Shaping a minibinder against a TetR-family protein

The target is the tetracycline repressor TetR C-terminal domain-containing protein from Cryobacterium mannosilyticum.

Target sequence: MGSSPMALYRCFATKDDLVDALLDRILGRLAAPEPSEDWAADLAGFARAHRMLLALHPWAIVPLFTHPNPGLNATRIGELALEILSRGGITGGDAVADFCGILALNYGWSAFASARSAATRIDQNPGVAIGAAIAALPAGRFPRTRAVADQMSAYGSDEHYERALRQLVAGLRDSADVTDGTR

Starting binder: MPKTPEERYFFLVDKLYKLAKKLRKQGKSKSEIRKELKKKAKEIGKIIEFNKEDGEDAIDFLVN

Here is the predicted structure of the unmutated complex.
Amino acid sequence: MGSSPMALYRCFATKDDLVDALLDRILGRLAAPEPSEDWAADLAGFARAHRMLLALHPWAIVPLFTHPNPGLNATRIGELALEILSRGGITGGDAVADFCGILALNYGWSAFASARSAATRIDQNPGVAIGAAIAALPAGRFPRTRAVADQMSAYGSDEHYERALRQLVAGLRDSADVTDGTR
Amino acid sequence: MPKTPEERYFFLVDKLYKLAKKLRKQGKSKSEIRKELKKKAKEIGKIIEFNKEDGEDAIDFLVN
């Protein structure tokens, strides 16, 4: 047996049609909000729906991140995101980059969410564990880090996600205004 | 034992796959295979955590 986790993955990757079908099945469950007159709000809604999908199916995060194999539903998700961006005047390579950024935020944030949901007690929460480790550092060193030890309990929280998403979307809105494109 | 959500789900899928293959060799109907896969998934669910909807997806594909 190779490494324990990789041996299990290697078995299913070699019988991969089932895994690909299972991945595309969950992507078909994306519950994006109905289109509105505010494309940037629609994009934020898309991002939240995609994050929710990953949160409901945490087994899929690694396979989707490491073995993207576009099926019909993966293609529909991309088409949806590109349509929203096009209403903001963002097309072509810029739209691909902005779509990629939203996915990267959500995949990266899924790692935080997985760690937090695996914690069975508050002291197993990664943010609380980081805060405790900081409090144990030698006195008189790392003053900025020590100053936020208590705030580390929120590390990777839903509140931090919403802040990151809001900043990302605000940046896209500013960029769209400069490009002089139609909405 | 599987620790990550991915390891846990693929453990389930592997066990269901092997059972489905065995039941097909025995000539079982799709209805009986579905019943036995659901029973097996419930047993595994006592040991490892997985999303119930994900378990049903695996059963659906293995029966059809």
């Amino acid at each position: 047996m190779g490494s324990s986790p990789m041996a299990l993955y290697r078995c299913f990757a070699t019988k991969d049609d089932l895994v690909d079908a299972l991945l595309d099945r969950i992507l078909g469950r994306l519950a994006a909000p109905e289109p509105s007159e505010d494309w940037a709000a629609d994009l934020a809604g898309f991002a939240r729906a995609h994050r929710m999908l990953l949160a409901l199916h945490p087994w899929a995060i690694v396979p989707l991140f490491t073995h993207p194999n576009p099926g019909l539903n993966a293609t529909r998700i991309g088409e949806l995101a590109l349509e929203i961006l096009s209403r903001g005047g963002i097309t072509g390579g810029d739209a691909v980059a902005d779509f990629c950024g939203i996915l990267a935020l959500n995949y990266g944030w899924s790692a935080f969410a997985s760690a937090r949901s695996a914690a069975t007690r508050i002291d197993q929460n990664p943010g609380v564990a980081i805060g405790a480790a900081i409090a144990a550092l030698p006195a008189g060193r790392f003053p900025r880090t020590r100053a936020v030890a208590d705030q580390m309990s929120a590390y990777g929280s839903d509140e931090h996600y919403e802040r990151a998403l809001r900043q990302l979307v605000a940046g896209l809105r500013d960029s769209a205004d400069v490009t002089d494109g139609t909405r | 034992m599987p620790k990550t959500p991915e390891e846990r789900y693929f453990f389930l899928v592997d066990k269901l796959y092997k059972l489905a293959k065995k039941l097909r060799k025995q000539g079982k109907s799709k209805s009986e295979i579905r019943k036995e896969l659901k029973k097996k998934a419930k047993e595994i669910g006592k040991i490892i955590e997985f999303n119930k909807e994900d378990g049903e997806d695996a059963i659906d594909f293995l029966v059809n």

Every structure here is a model, and every verdict on binding is a prediction drawn from scoring the modeled interface, with nothing measured.

We begin with V13Y, in the binder's first helix, which is inferior to the starting design by the score. Valine only grazes the target's L18 and L22, whereas tyrosine rests against both. But the binder shifts, and although some contacts form elsewhere, its D60 loses a salt bridge to the target's R25. The ring may need more room than this spot offers. The starting design remains our baseline, the best design so far.

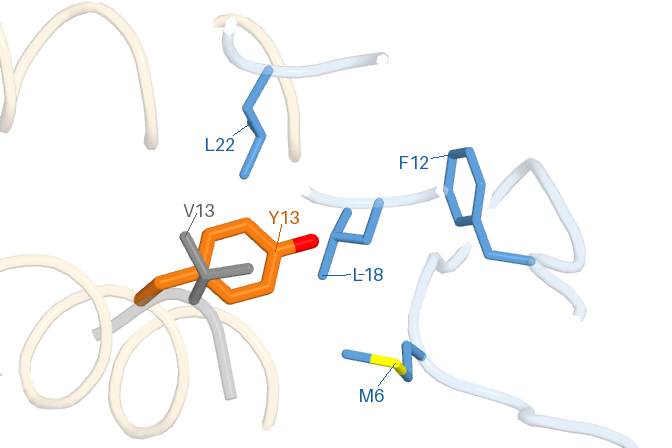
V13Y near the target's F12, L18 and L22, with the old side chain in gray, the new one in orange and target residues in blue. The close-ups each come from a single predicted structure, whose polar contacts are dashed; the discussion ignores those that don't recur across predictions.

For D54E, in the binder's third helix, the predicted effect is negative. Glutamate keeps aspartate's hydrogen bonds and packing with the target's H57 and W59. What disappears is a nearby hydrogen bond from the binder's N51 to the backbone of the target's L56, so the extra length may disturb the local fit. We keep D54.

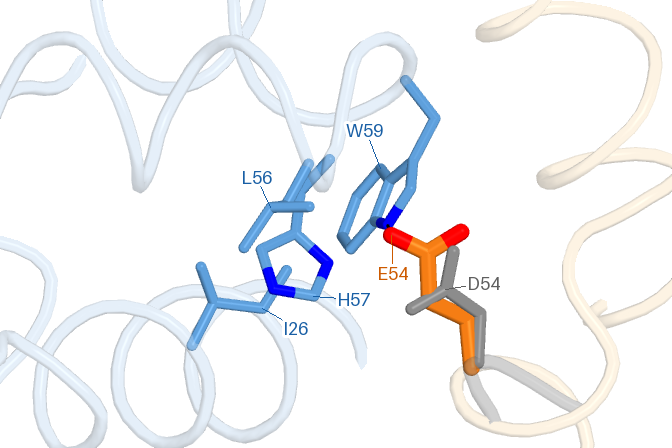
D54E with the target's I26, L56, H57 and W59.

The next variant, Y17F/R24K, changes the first helix in two places and is superior by the score. Tyrosine 17 has no steady partner, while phenylalanine settles against the target's T14, and the binder's V13 now packs against the target's L22. Neither arginine nor lysine at 24 holds a contact in these models. Removing the hydroxyl may help the ring sit closer, but the swaps come together, so neither can claim the gain. Both enter the baseline.

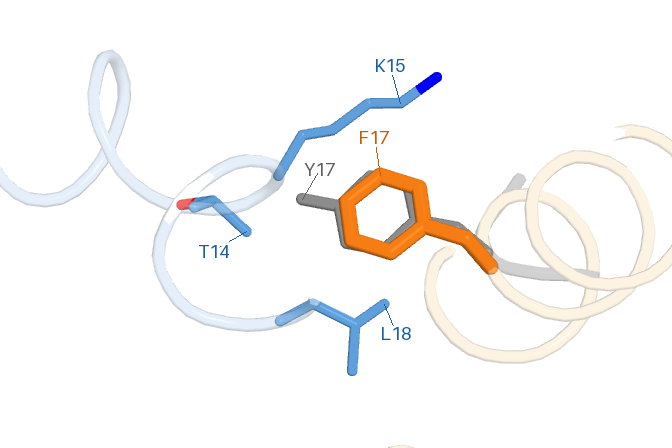
Y17F with the target's T14, K15 and L18.

With D57Q, in the third helix, the predicted effect is strongly negative. Aspartate lies against the target's R25 and forms salt bridges with both R25 and R29. Glutamine is left with only a backbone hydrogen bond to R25. A neutral amide is probably a poor substitute for a negative charge beside these arginines, and D57 stays.

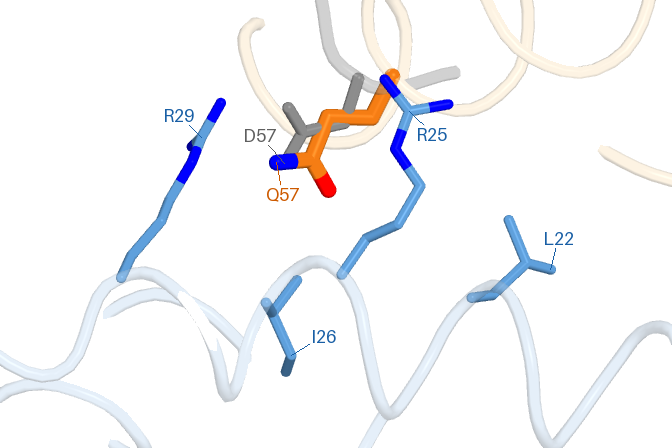
D57Q with the target's L22, R25, I26 and R29.

One turn along that helix, F61E has a positive predicted effect. Phenylalanine packs against the target's L18, A21, L22 and R25. Glutamate reaches the same residues and adds a salt bridge to R25, while the binder's D57 gives up its own bridge to that arginine. The likely lesson is that glutamate's carbon stem can cover a nonpolar patch while its tip meets a charge at the edge. E61 joins the baseline.

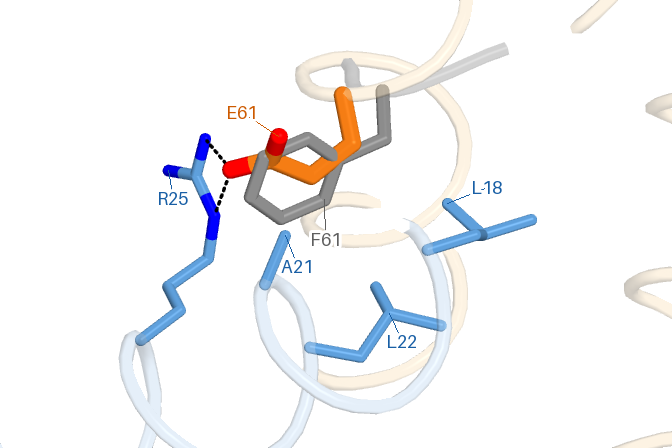
F61E with the target's L18, A21, L22 and R25.

Back in the first helix, K21E is level with the baseline by the score. Neither lysine nor glutamate steadily touches the target, which may be why reversing the charge matters so little. A few contacts rearrange elsewhere, and we retain K21.

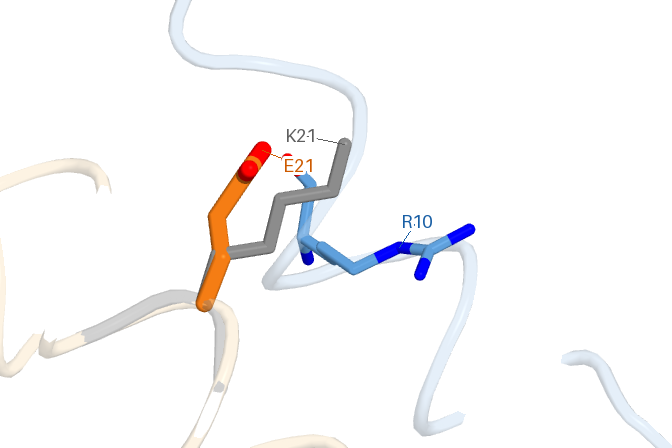
K21E with the target's R10.

A58Y, in the third helix, is far inferior by the score. Alanine just brushes the target's L22, and tyrosine packs against both L18 and L22. Meanwhile, the binder's V13 loses those same leucines, and its F17 leaves the target's T14. The ring appears to take space that the first helix is already using, so the swap is dropped.

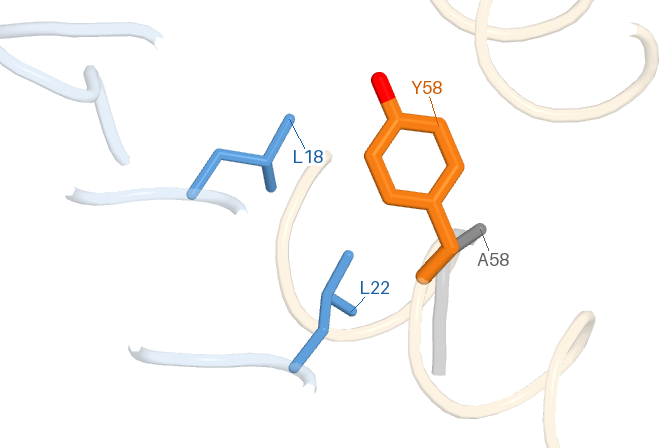
A58Y with the target's L18 and L22.

At the binder's N-terminus, the predicted effect of M1P is neutral. Neither methionine nor proline has a lasting contact with the target from this loop, and the baseline is unchanged.

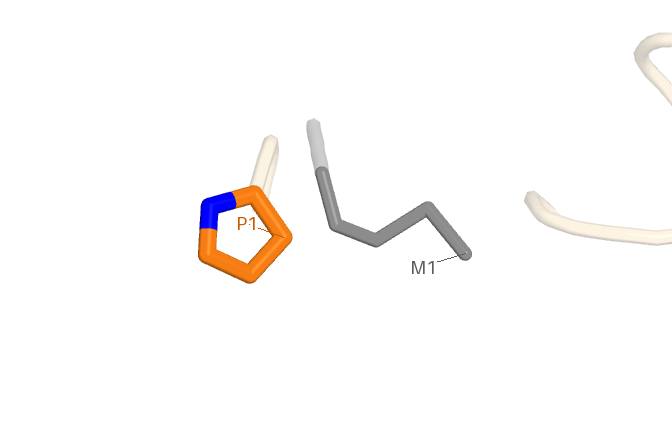
M1P, with no target residue close enough to be drawn.

Now take A58F, whose predicted effect is strongly negative. Like tyrosine, phenylalanine reaches the target's L18 and L22, and again the binder's V13 and F17 lose their packing. The pose shifts, and a new salt bridge from the binder's E61 to the target's R10 does not make up the loss. Since both rings fare badly, bulk is a likelier cause than tyrosine's hydroxyl. Alanine stays.

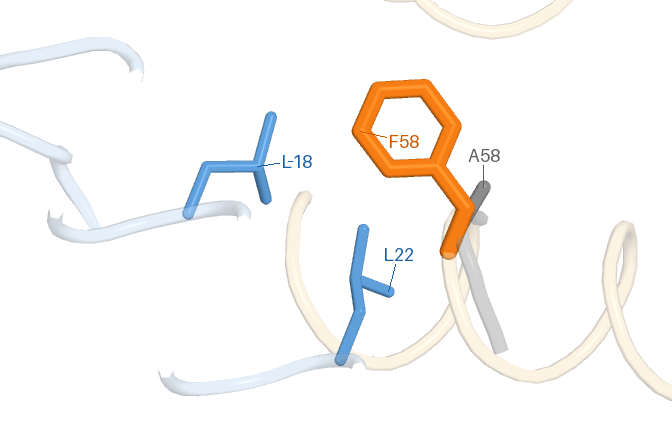
A58F with the target's L18 and L22.

The variant D54N is inferior by the score. Asparagine has nearly the shape of aspartate and still hydrogen bonds to the target's H57, but it loses the bond to W59 and the packing against both. Together with D54E, this suggests that the site prefers a carboxylate on a short stem, which the baseline keeps.

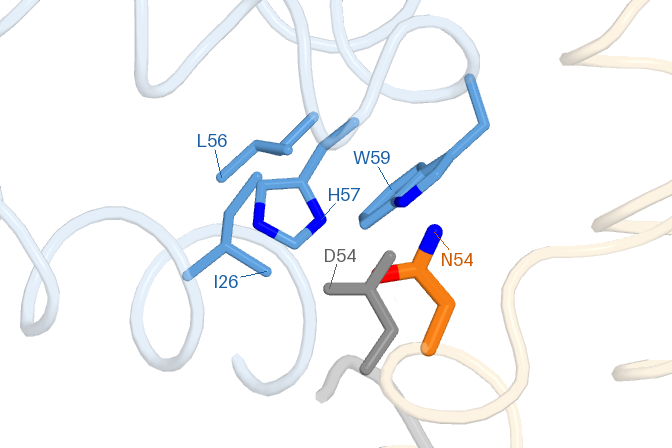
D54N with the target's I26, L56, H57 and W59.

By the score, D57T is far inferior. Threonine still lies against the target's R25, but offers R29 a hydrogen bond in place of aspartate's salt bridge. The binder's D54 picks up a bridge to R29, while its F17 loses the target's T14. Both neutral replacements at 57 cost a great deal, which points to the charge as the feature that matters. We hold on to D57.

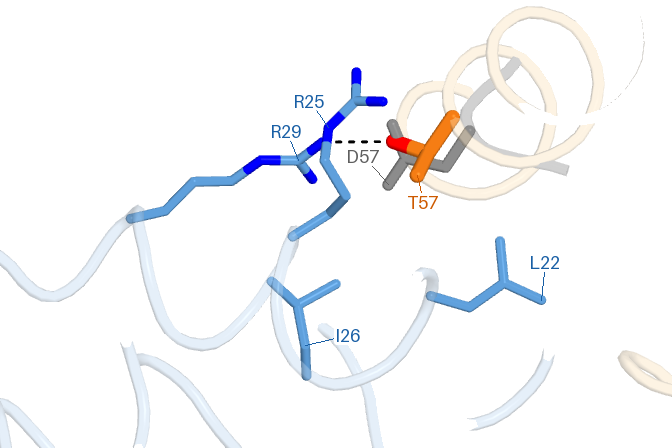
D57T with the target's L22, R25, I26 and R29.

For K21I, the predicted effect is neutral. Isoleucine, like the lysine it replaces, finds no steady partner on the target. Positive, negative and nonpolar side chains all fare about alike here, and the baseline stands.

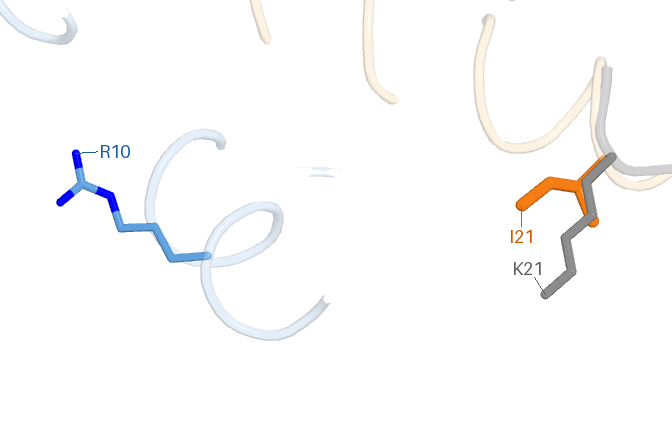
K21I with the target's R10.

The paired swaps E6L/E61D, in the first and third helices, are far inferior by the score. At binder position 6, glutamate packs against the target's W59 and V62, whereas leucine leaves W59 and touches the target's P5, L8, V62 and P63. At 61, aspartate keeps its packing and salt bridge with the target's R25 but no longer reaches L18, A21 or L22. That lost reach is a plausible cause, although we cannot separate it from the change at 6. Neither swap is kept.

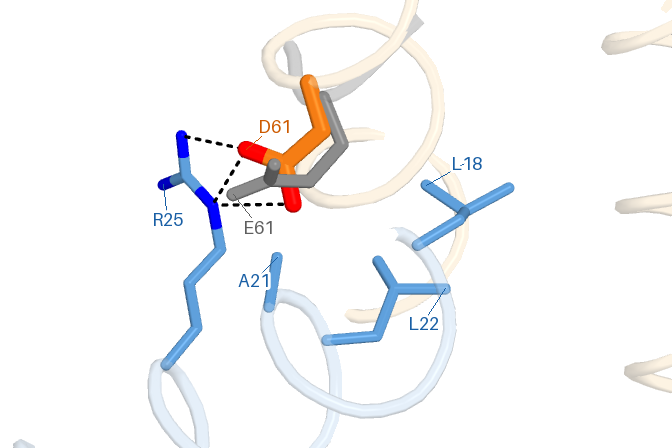
E61D with the target's L18, A21, L22 and R25.

In the first helix, F10W has a strongly negative predicted effect. Phenylalanine sits against the target's V19, W59 and P63. Tryptophan trades P63 for the target's P5, L8 and L22, and the binder's E6 loses its contact with W59. The larger ring may crowd the site, though the contacts alone do not explain so steep a drop. The baseline does not change.

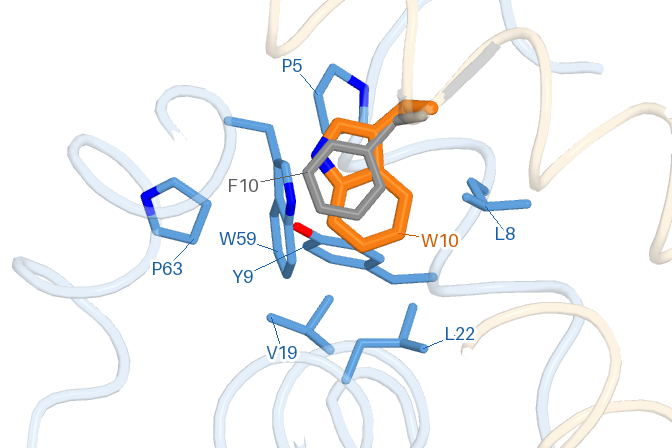
F10W with the target's P5, L8, V19, L22, W59 and P63.

At the same position, F10S is superior by the score. Serine gives up phenylalanine's packing and instead hydrogen bonds with the target's K15, including through the backbone. The binder shifts, bringing its V13 and D14 against K15 and its F17 against the target's L18, while its E61 leaves the target's A21. A small polar residue seems to let the first helix settle in a way that neither ring allows. S10 goes into the baseline.

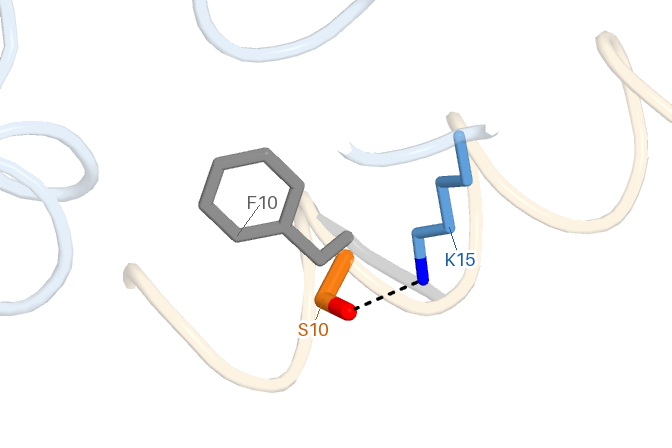
F10S with the target's K15.

Against this baseline, the predicted effect of A58Q is negative. Alanine now packs against the target's L22, and so does glutamine. However, the binder's S10 loses its hydrogen bonds with the target's K15, and its V13 loses the target's L18. As with the rings, a larger side chain at 58 seems to unseat the first helix, so we keep alanine.

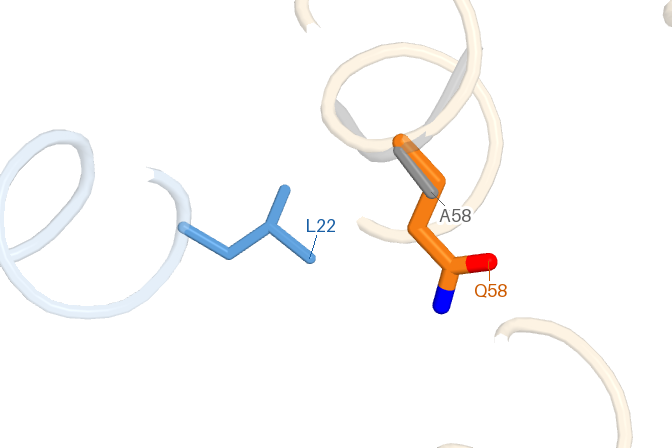
A58Q with the target's L22.

The best design overall therefore carries F10S/Y17F/R24K/F61E. It is far superior to the start by the score, and its interface is predicted with confidence.

Final binder: MPKTPEERYSFLVDKLFKLAKKLKKQGKSKSEIRKELKKKAKEIGKIIEFNKEDGEDAIDELVN

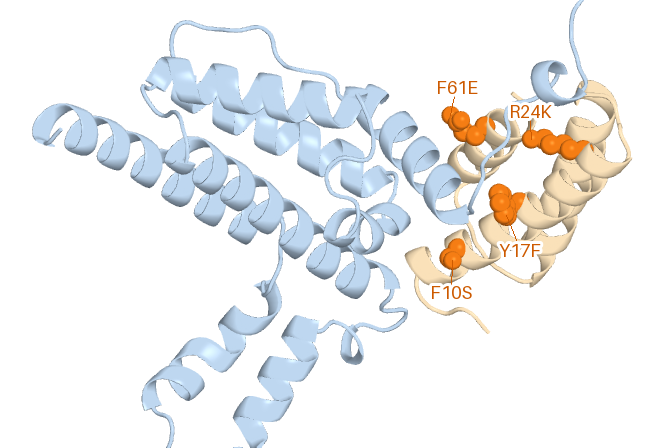
The whole final complex, with the target in pale blue, the binder in pale orange and the side chains that differ from the start as orange spheres.

So what does this target want? The predictions favor acidic binder residues facing its R25 and R29: aspartate at 57, and glutamate at 61, long enough to pack against the target's L22 as well. They favor aspartate at 54 for the target's H57 and W59, and a small polar serine at 10 for its K15. Over the target's L18 and L22, they favor compact side chains, valine at 13 and alanine at 58, with phenylalanine at 17 alongside, though that swap is only tested in a pair.

In the final model, the binder's Y9 also rests on the target's L22 and W59, and its E53 pairs with the target's R29. The binder's K24, K28, K30, I33 and N64 meet the target's stretch from L8 to R10. No variant isolates these contacts, so their worth is uncertain. Binder positions 1 and 21 tolerate the swaps tried.

The predictions argue against neutralizing 57, lengthening or neutralizing 54, and adding bulk at 10, 13 or 58. On this surface, a side chain that touches more of the target often does so at its neighbors' expense.